# A nanobody against a polymerase nucleotidyl transferase domain

The starting design was a 119-residue nanobody that sat across helices and strands of its target, a polymerase nucleotidyl transferase domain-containing protein.

Target sequence: MKKDEIINCLQLDKQFLKEKFGVETIALFGSYAKGLENAESDVDFLVEFKEPSYSLLIGLYAYLENKLNSKIEIVRKGPHVSERFYNIIKNELIYV

Starting nanobody: QLQLVESGGGLVQPGGSLRLSCEASGFISGIYMMGWYRQAPGKQRELVAFIESDGGTGYADSVKGRFTISRDNAKNTVYLQMNSLRPEDTAIYYCAASQRGRGSTKKYWGKGTPVTVSS

Folding the sequences together gives this model.
Amino acid sequence: MKKDEIINCLQLDKQFLKEKFGVETIALFGSYAKGLENAESDVDFLVEFKEPSYSLLIGLYAYLENKLNSKIEIVRKGPHVSERFYNIIKNELIYV
Amino acid sequence: QLQLVESGGGLVQPGGSLRLSCEASGFISGIYMMGWYRQAPGKQRELVAFIESDGGTGYADSVKGRFTISRDNAKNTVYLQMNSLRPEDTAIYYCAASQRGRGSTKKYWGKGTPVTVSS
């Protein structure tokens, strides 16, 4: 899938993601966001949850992997992610 | 390079227990999540349990209450204690680690350890 296909696919589910998994924001980054993906690339998402929820994170992995038929990587937004990392990726983020 | 080595798989009867181990070695800086996936024949690989660098853990509904993930930080090793095993738990179990670099992420996989639950 290309980045536009991924974004369009998830935009229809945006309210469901919020209600089911507590997703406040979800953005594509990494190779797919930059158009540099290959067959082994994961689809990288930066996800902000309304509240910290490790139990909902595993469900979100399962949902996205099935929905996109792809390998998924989720970076959970929070204080455990360095400001340096955010600064590097912020200009490539594509919000759903 | 980050390397992951699994051990502890095998053949076990329903109701039995196994403990899987995964040791991380090499360039371990930046690991933010380690976990166990499993893949049964004809199915997609699924995330079963994870532990994040802050100590938070999560479990798939199919294994909650039966499997426990834990970490020994001194050994850079993650364990999966699997109790009350069922035939449906039969799969190849893969250790995975997610590592942040400079503006990138990469997931590393072990070679897998087979688990067979059969009477």

Numbering is sequential along each chain, with no antibody scheme. The binder's CDR2, Met33 and framework Leu47 covered a helix bearing target Tyr54, Leu57, Ile58 and Tyr61, while CDR1 and CDR3 converged on the strand around target Glu73. All structures and outcomes here were computed, and none was checked by experiment.

## CDR2 and the CDR3 contact with target Asp44

My reading of the prediction was that G56T, in CDR2, greatly weakened binding. Binder Gly56 had only grazed target Tyr54, yet the mutant could not be placed reliably. Perhaps the loop needed a backbone shape that glycine adopts most easily.

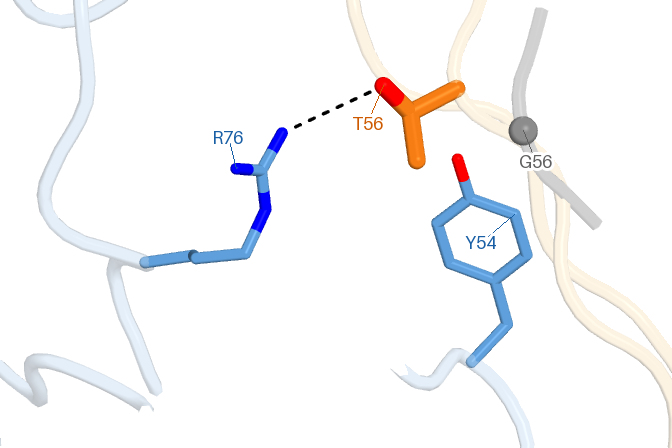
G56T near target Tyr54 and Arg76, with the old side chain gray, the new one orange and target residues blue. In every panel, a dashed line is a polar contact in that particular model; the discussion ignores those that don't recur across predictions.

After T105E, in CDR3, predicted affinity was far lower. Binder Thr105 had rested against target Phe29 and hydrogen-bonded to Asp44, whereas the mutant had no convincing pose. A longer, negative side chain probably sat badly beside that aspartate.

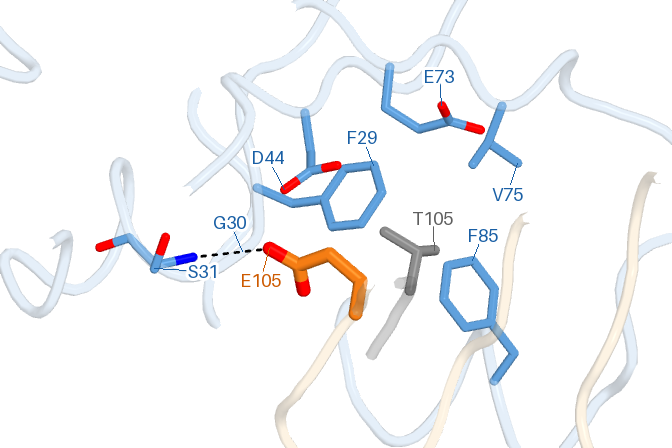
T105E among target Phe29, Asp44, Glu73 and their neighbours.

For modelled binding, T105A was beneficial, and it was carried forward. Alanine gave up target Phe29, but bonded to Asp44 through its backbone and lay against Glu73. Binder Arg100 also gained contact with target Val75, and binder Lys107 a backbone hydrogen bond to Glu73, suggesting that CDR3 had settled closer to the strand.

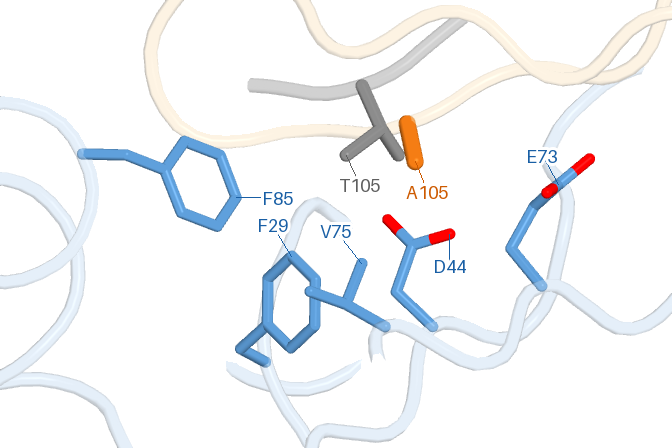
T105A with target Phe29, Asp44, Glu73 and Val75.

## Around target Arg76 and Phe85

I took the prediction for E52L, made on the T105A design, to mean much weaker binding. In CDR2, Glu52 had touched target Tyr54 and formed a salt bridge with Arg76. Leucine cannot pair with that charge, and no dependable pose emerged.

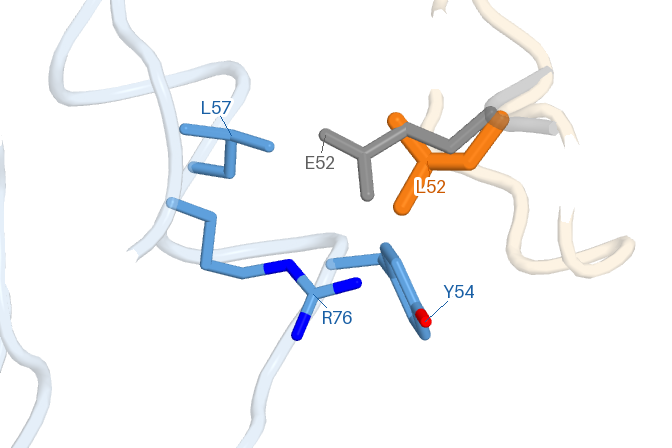
E52L laid onto the earlier design's pose, with target Tyr54, Leu57 and Arg76.

With R100W, computed affinity fell steeply. Arg100 of CDR3 had lain against target Val75 and Phe85, and the mutant found no clear placement. The rigid indole may have been too bulky for that hydrophobic patch.

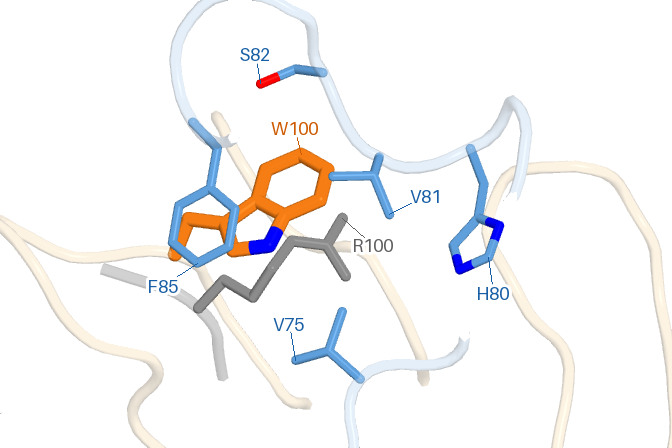
R100W near target Val75, His80, Val81 and Phe85.

For predicted binding, D54F was harmful. The binder's Asp54 had made a hydrogen bond to the target's Tyr54 and a salt bridge to its Arg76. Phenylalanine can supply neither, which may be why the pose became uncertain.

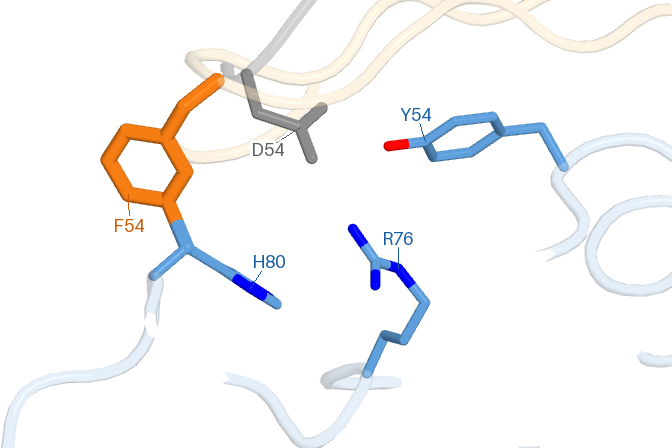
D54F beside target Tyr54, Arg76 and His80.

G56P, as I read the model, weakened binding. Proline did pack against target Tyr54, but binder Asp54 lost its hydrogen bond and salt bridge and met target His80 instead. Replacing the glycine had apparently disturbed a neighbour in the loop.

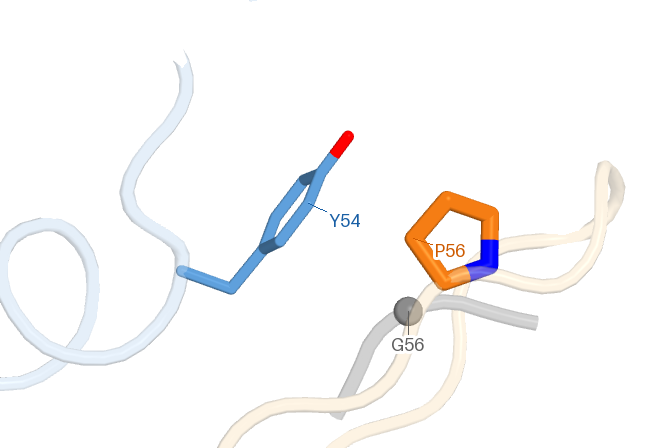
G56P and target Tyr54.

After R100L, predicted affinity was higher, and this mutant became the best design so far. Leucine kept the contacts with target Val75 and Phe85, although binder Lys107 lost its backbone bond to target Glu73. A medium-sized aliphatic side chain plausibly covered the patch without the cost of partly burying a charge.

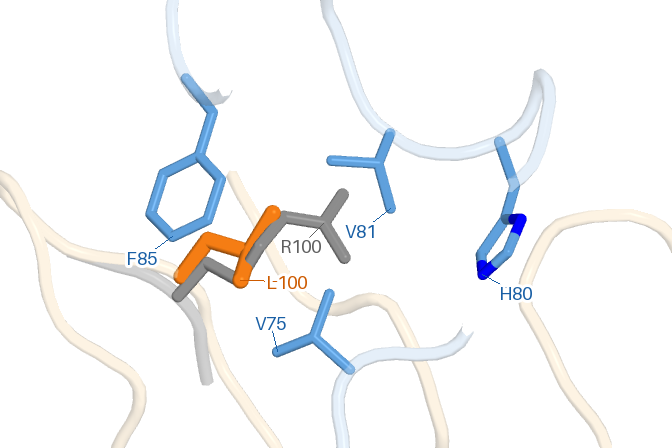
R100L with target Val75, His80, Val81 and Phe85.

## CDR2 against the target helix

For computed binding, F50N was inconsequential, and it was not kept. Binder Phe50 had contacted target Tyr54, Leu57 and Ile58, of which asparagine reached only Ile58. Gains elsewhere may have compensated: binder Asp54 packed against target Tyr54, and binder Tyr59 made a backbone hydrogen bond to target Ser55.

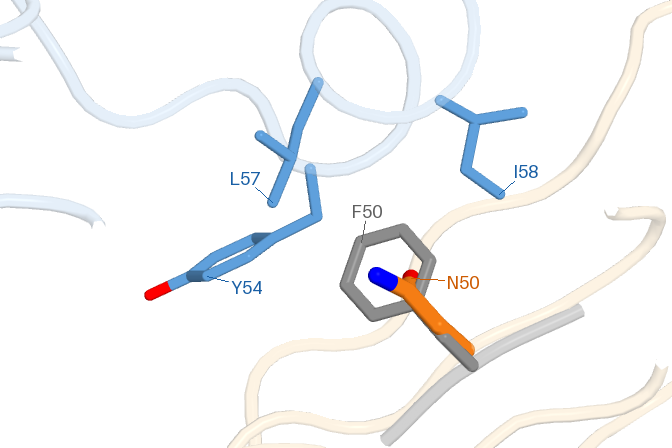
F50N facing target Tyr54, Leu57 and Ile58.

Judging by the prediction, F50G strengthened binding, and it joined T105A and R100L in the best design so far. Glycine scarcely reached target Ile58, but binder Glu52 now touched target Leu57, binder Tyr32 met target Ile74, and framework Tyr37 hydrogen-bonded to target Glu65. I suspect that removing the side chain altogether let the surrounding surfaces fit together better.

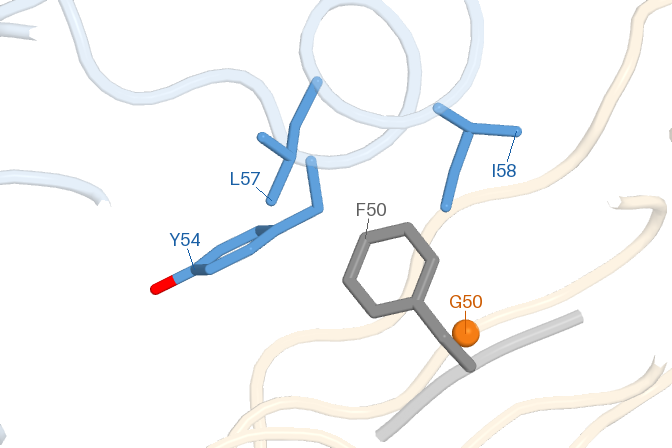
F50G facing target Tyr54, Leu57 and Ile58.

After E52M, expected affinity was much lower. Methionine preserved the packing against target Tyr54 and Leu57 but lost the Arg76 salt bridge, and binder Tyr32 stopped packing against target Ile74 and Val75. Hydrophobic contact seemed a poor substitute for the charge.

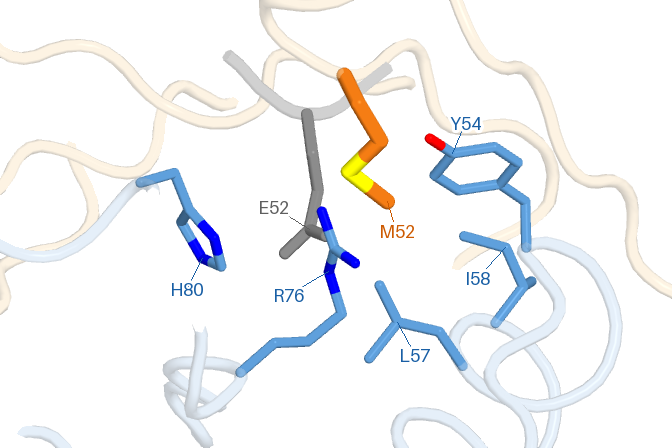
E52M among target Tyr54, Leu57, Ile58 and Arg76.

## CDR3 and CDR1 along the strand and helix

For modelled binding, the reversion A105T made little difference, so alanine stayed. Threonine regained target Phe29 and still contacted Asp44 and Glu73, but binder Tyr32 lost its hold on target Ile74, and binder Tyr37 its bond to target Glu65. Alanine's earlier advantage therefore seemed to depend on the rest of the design.

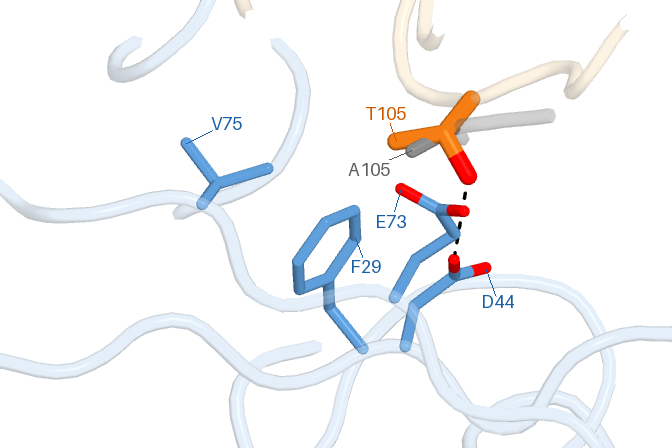
A105T with target Phe29, Asp44, Glu73 and Val75.

My reading was that Y32I, in CDR1, left predicted binding about the same, and it was not adopted. Tyrosine had hydrogen-bonded to target Glu73 and the Ile74 backbone while packing against Ile74 and Val75. Isoleucine kept only Val75, and binder Lys107 lost a backbone bond to Glu73. The contacts did not explain why this cost so little.

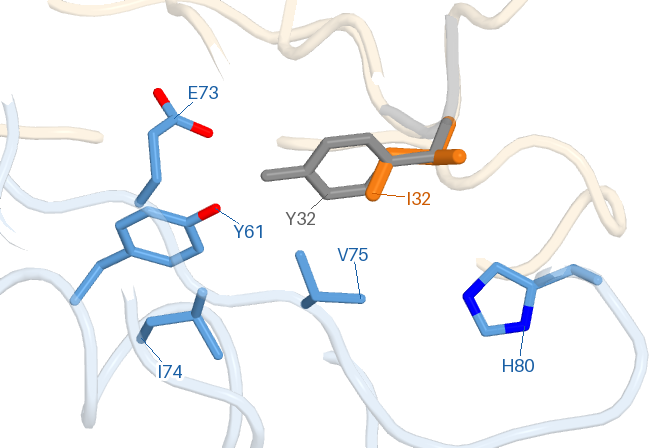
Y32I beside target Glu73, Ile74 and Val75.

After M33I, also in CDR1, computed affinity dropped sharply. Methionine had leaned on target Tyr61, whereas isoleucine only brushed it and Leu57. Binder Tyr37 and Tyr59 lost their hydrogen bonds, and binder Asp54 its packing against target Tyr54. The shorter, branched side chain probably lacked the necessary reach and flexibility.

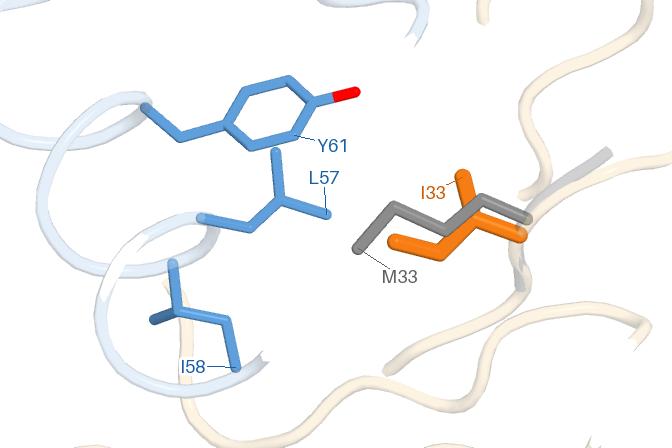
M33I near target Leu57, Ile58 and Tyr61.

## The CDR3 and CDR2 sides of the interface

For predicted binding, L100G was very harmful. Binder Leu100 had rested on target Phe85, and without its side chain the complex could not be modelled with confidence. Together with the tryptophan mutant, this suggested a patch that needed covering by something of moderate bulk.

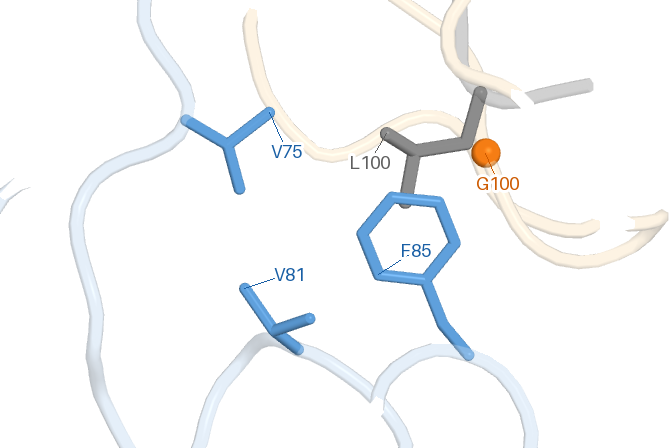
L100G with target Val75, Val81 and Phe85.

I read E52L, now on the design carrying F50G and R100L as well, as again greatly weakening modelled binding. This time leucine had a pose, against target Tyr54 and Leu57, but the Arg76 salt bridge was gone, as was binder Tyr59's bond to target Ser55. The missing carboxylate was the likeliest common cause at this position.

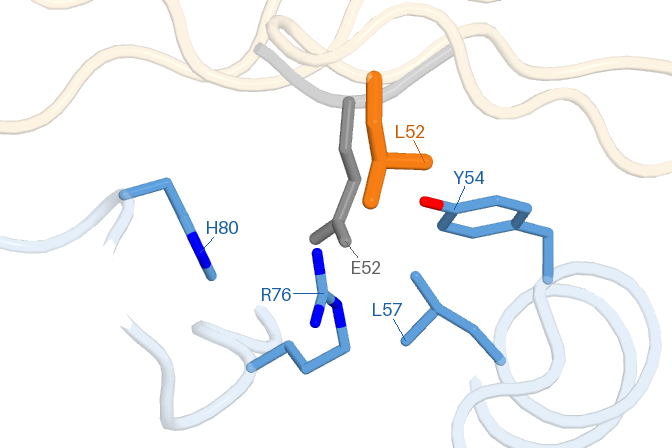
E52L beside target Tyr54, Leu57, Arg76 and His80.

After A105P, predicted affinity was far lower. Proline touched target Phe29, Asp44, Glu73 and Val75, but alanine's backbone hydrogen bond to Asp44 disappeared. Binder Tyr32 also let go of target Ile74, and binder Tyr37 lost its bond to target Glu65. Proline has no amide hydrogen to donate, and the extra packing apparently could not compensate.

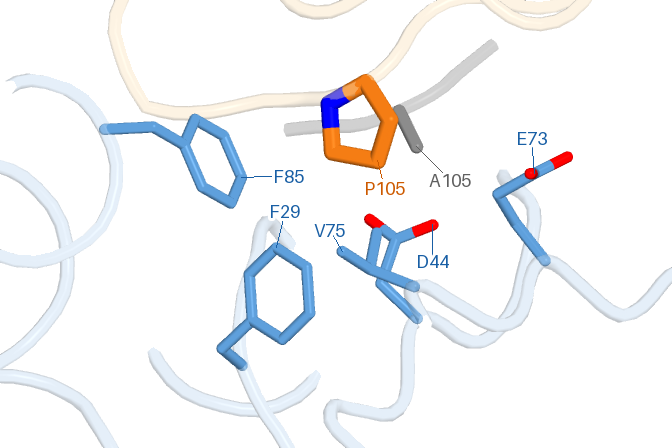
A105P among target Phe29, Asp44, Glu73 and Val75.

For computed binding, G56E was severely harmful. Where glycine had skimmed target Tyr54, glutamate found no lasting partner. Binder Tyr32 and Glu52 lost their packing against target Ile74 and Leu57, respectively, and binder Tyr37 its bond to target Glu65. As with threonine and proline, I suspect a change in loop shape.

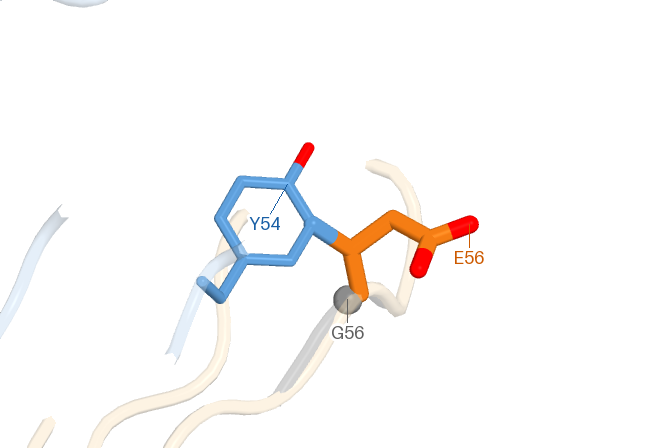
G56E and target Tyr54.

## The interface as a whole

The best design overall carried F50G, R100L and T105A. It was predicted to bind far better than the start, with moderate confidence in the modelled interface.

Final nanobody: QLQLVESGGGLVQPGGSLRLSCEASGFISGIYMMGWYRQAPGKQRELVAGIESDGGTGYADSVKGRFTISRDNAKNTVYLQMNSLRPEDTAIYYCAASQLGRGSAKKYWGKGTPVTVSS

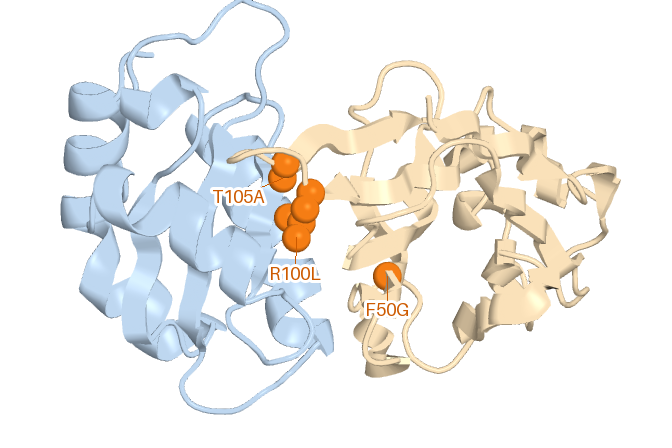
The whole final complex, with the target pale blue, the binder pale orange and side chains that differ from the start as orange spheres.

Around the target helix, the predictions favored acidic residues at binder positions 52 and 54 to pair with target Arg76, methionine at 33 against target Tyr61, and glycine at both 50 and 56. Binder Tyr37, Leu47 and Tyr59 also contacted this helix but were never varied.

In CDR3, they favored a medium-sized hydrophobic residue at 100 against target Phe85, and a small residue at 105, alanine or in the final setting threonine, able to hydrogen-bond to target Asp44. Binder Tyr32, Ser98 and Lys107 surrounded target Glu73 with polar partners, although isoleucine served about as well at 32 and the other two went untested.

The changes to avoid, on these predictions, were hydrophobic replacements for the CDR2 acids, isoleucine at 33, a side chain at 56, tryptophan or glycine at 100, and glutamate or proline at 105.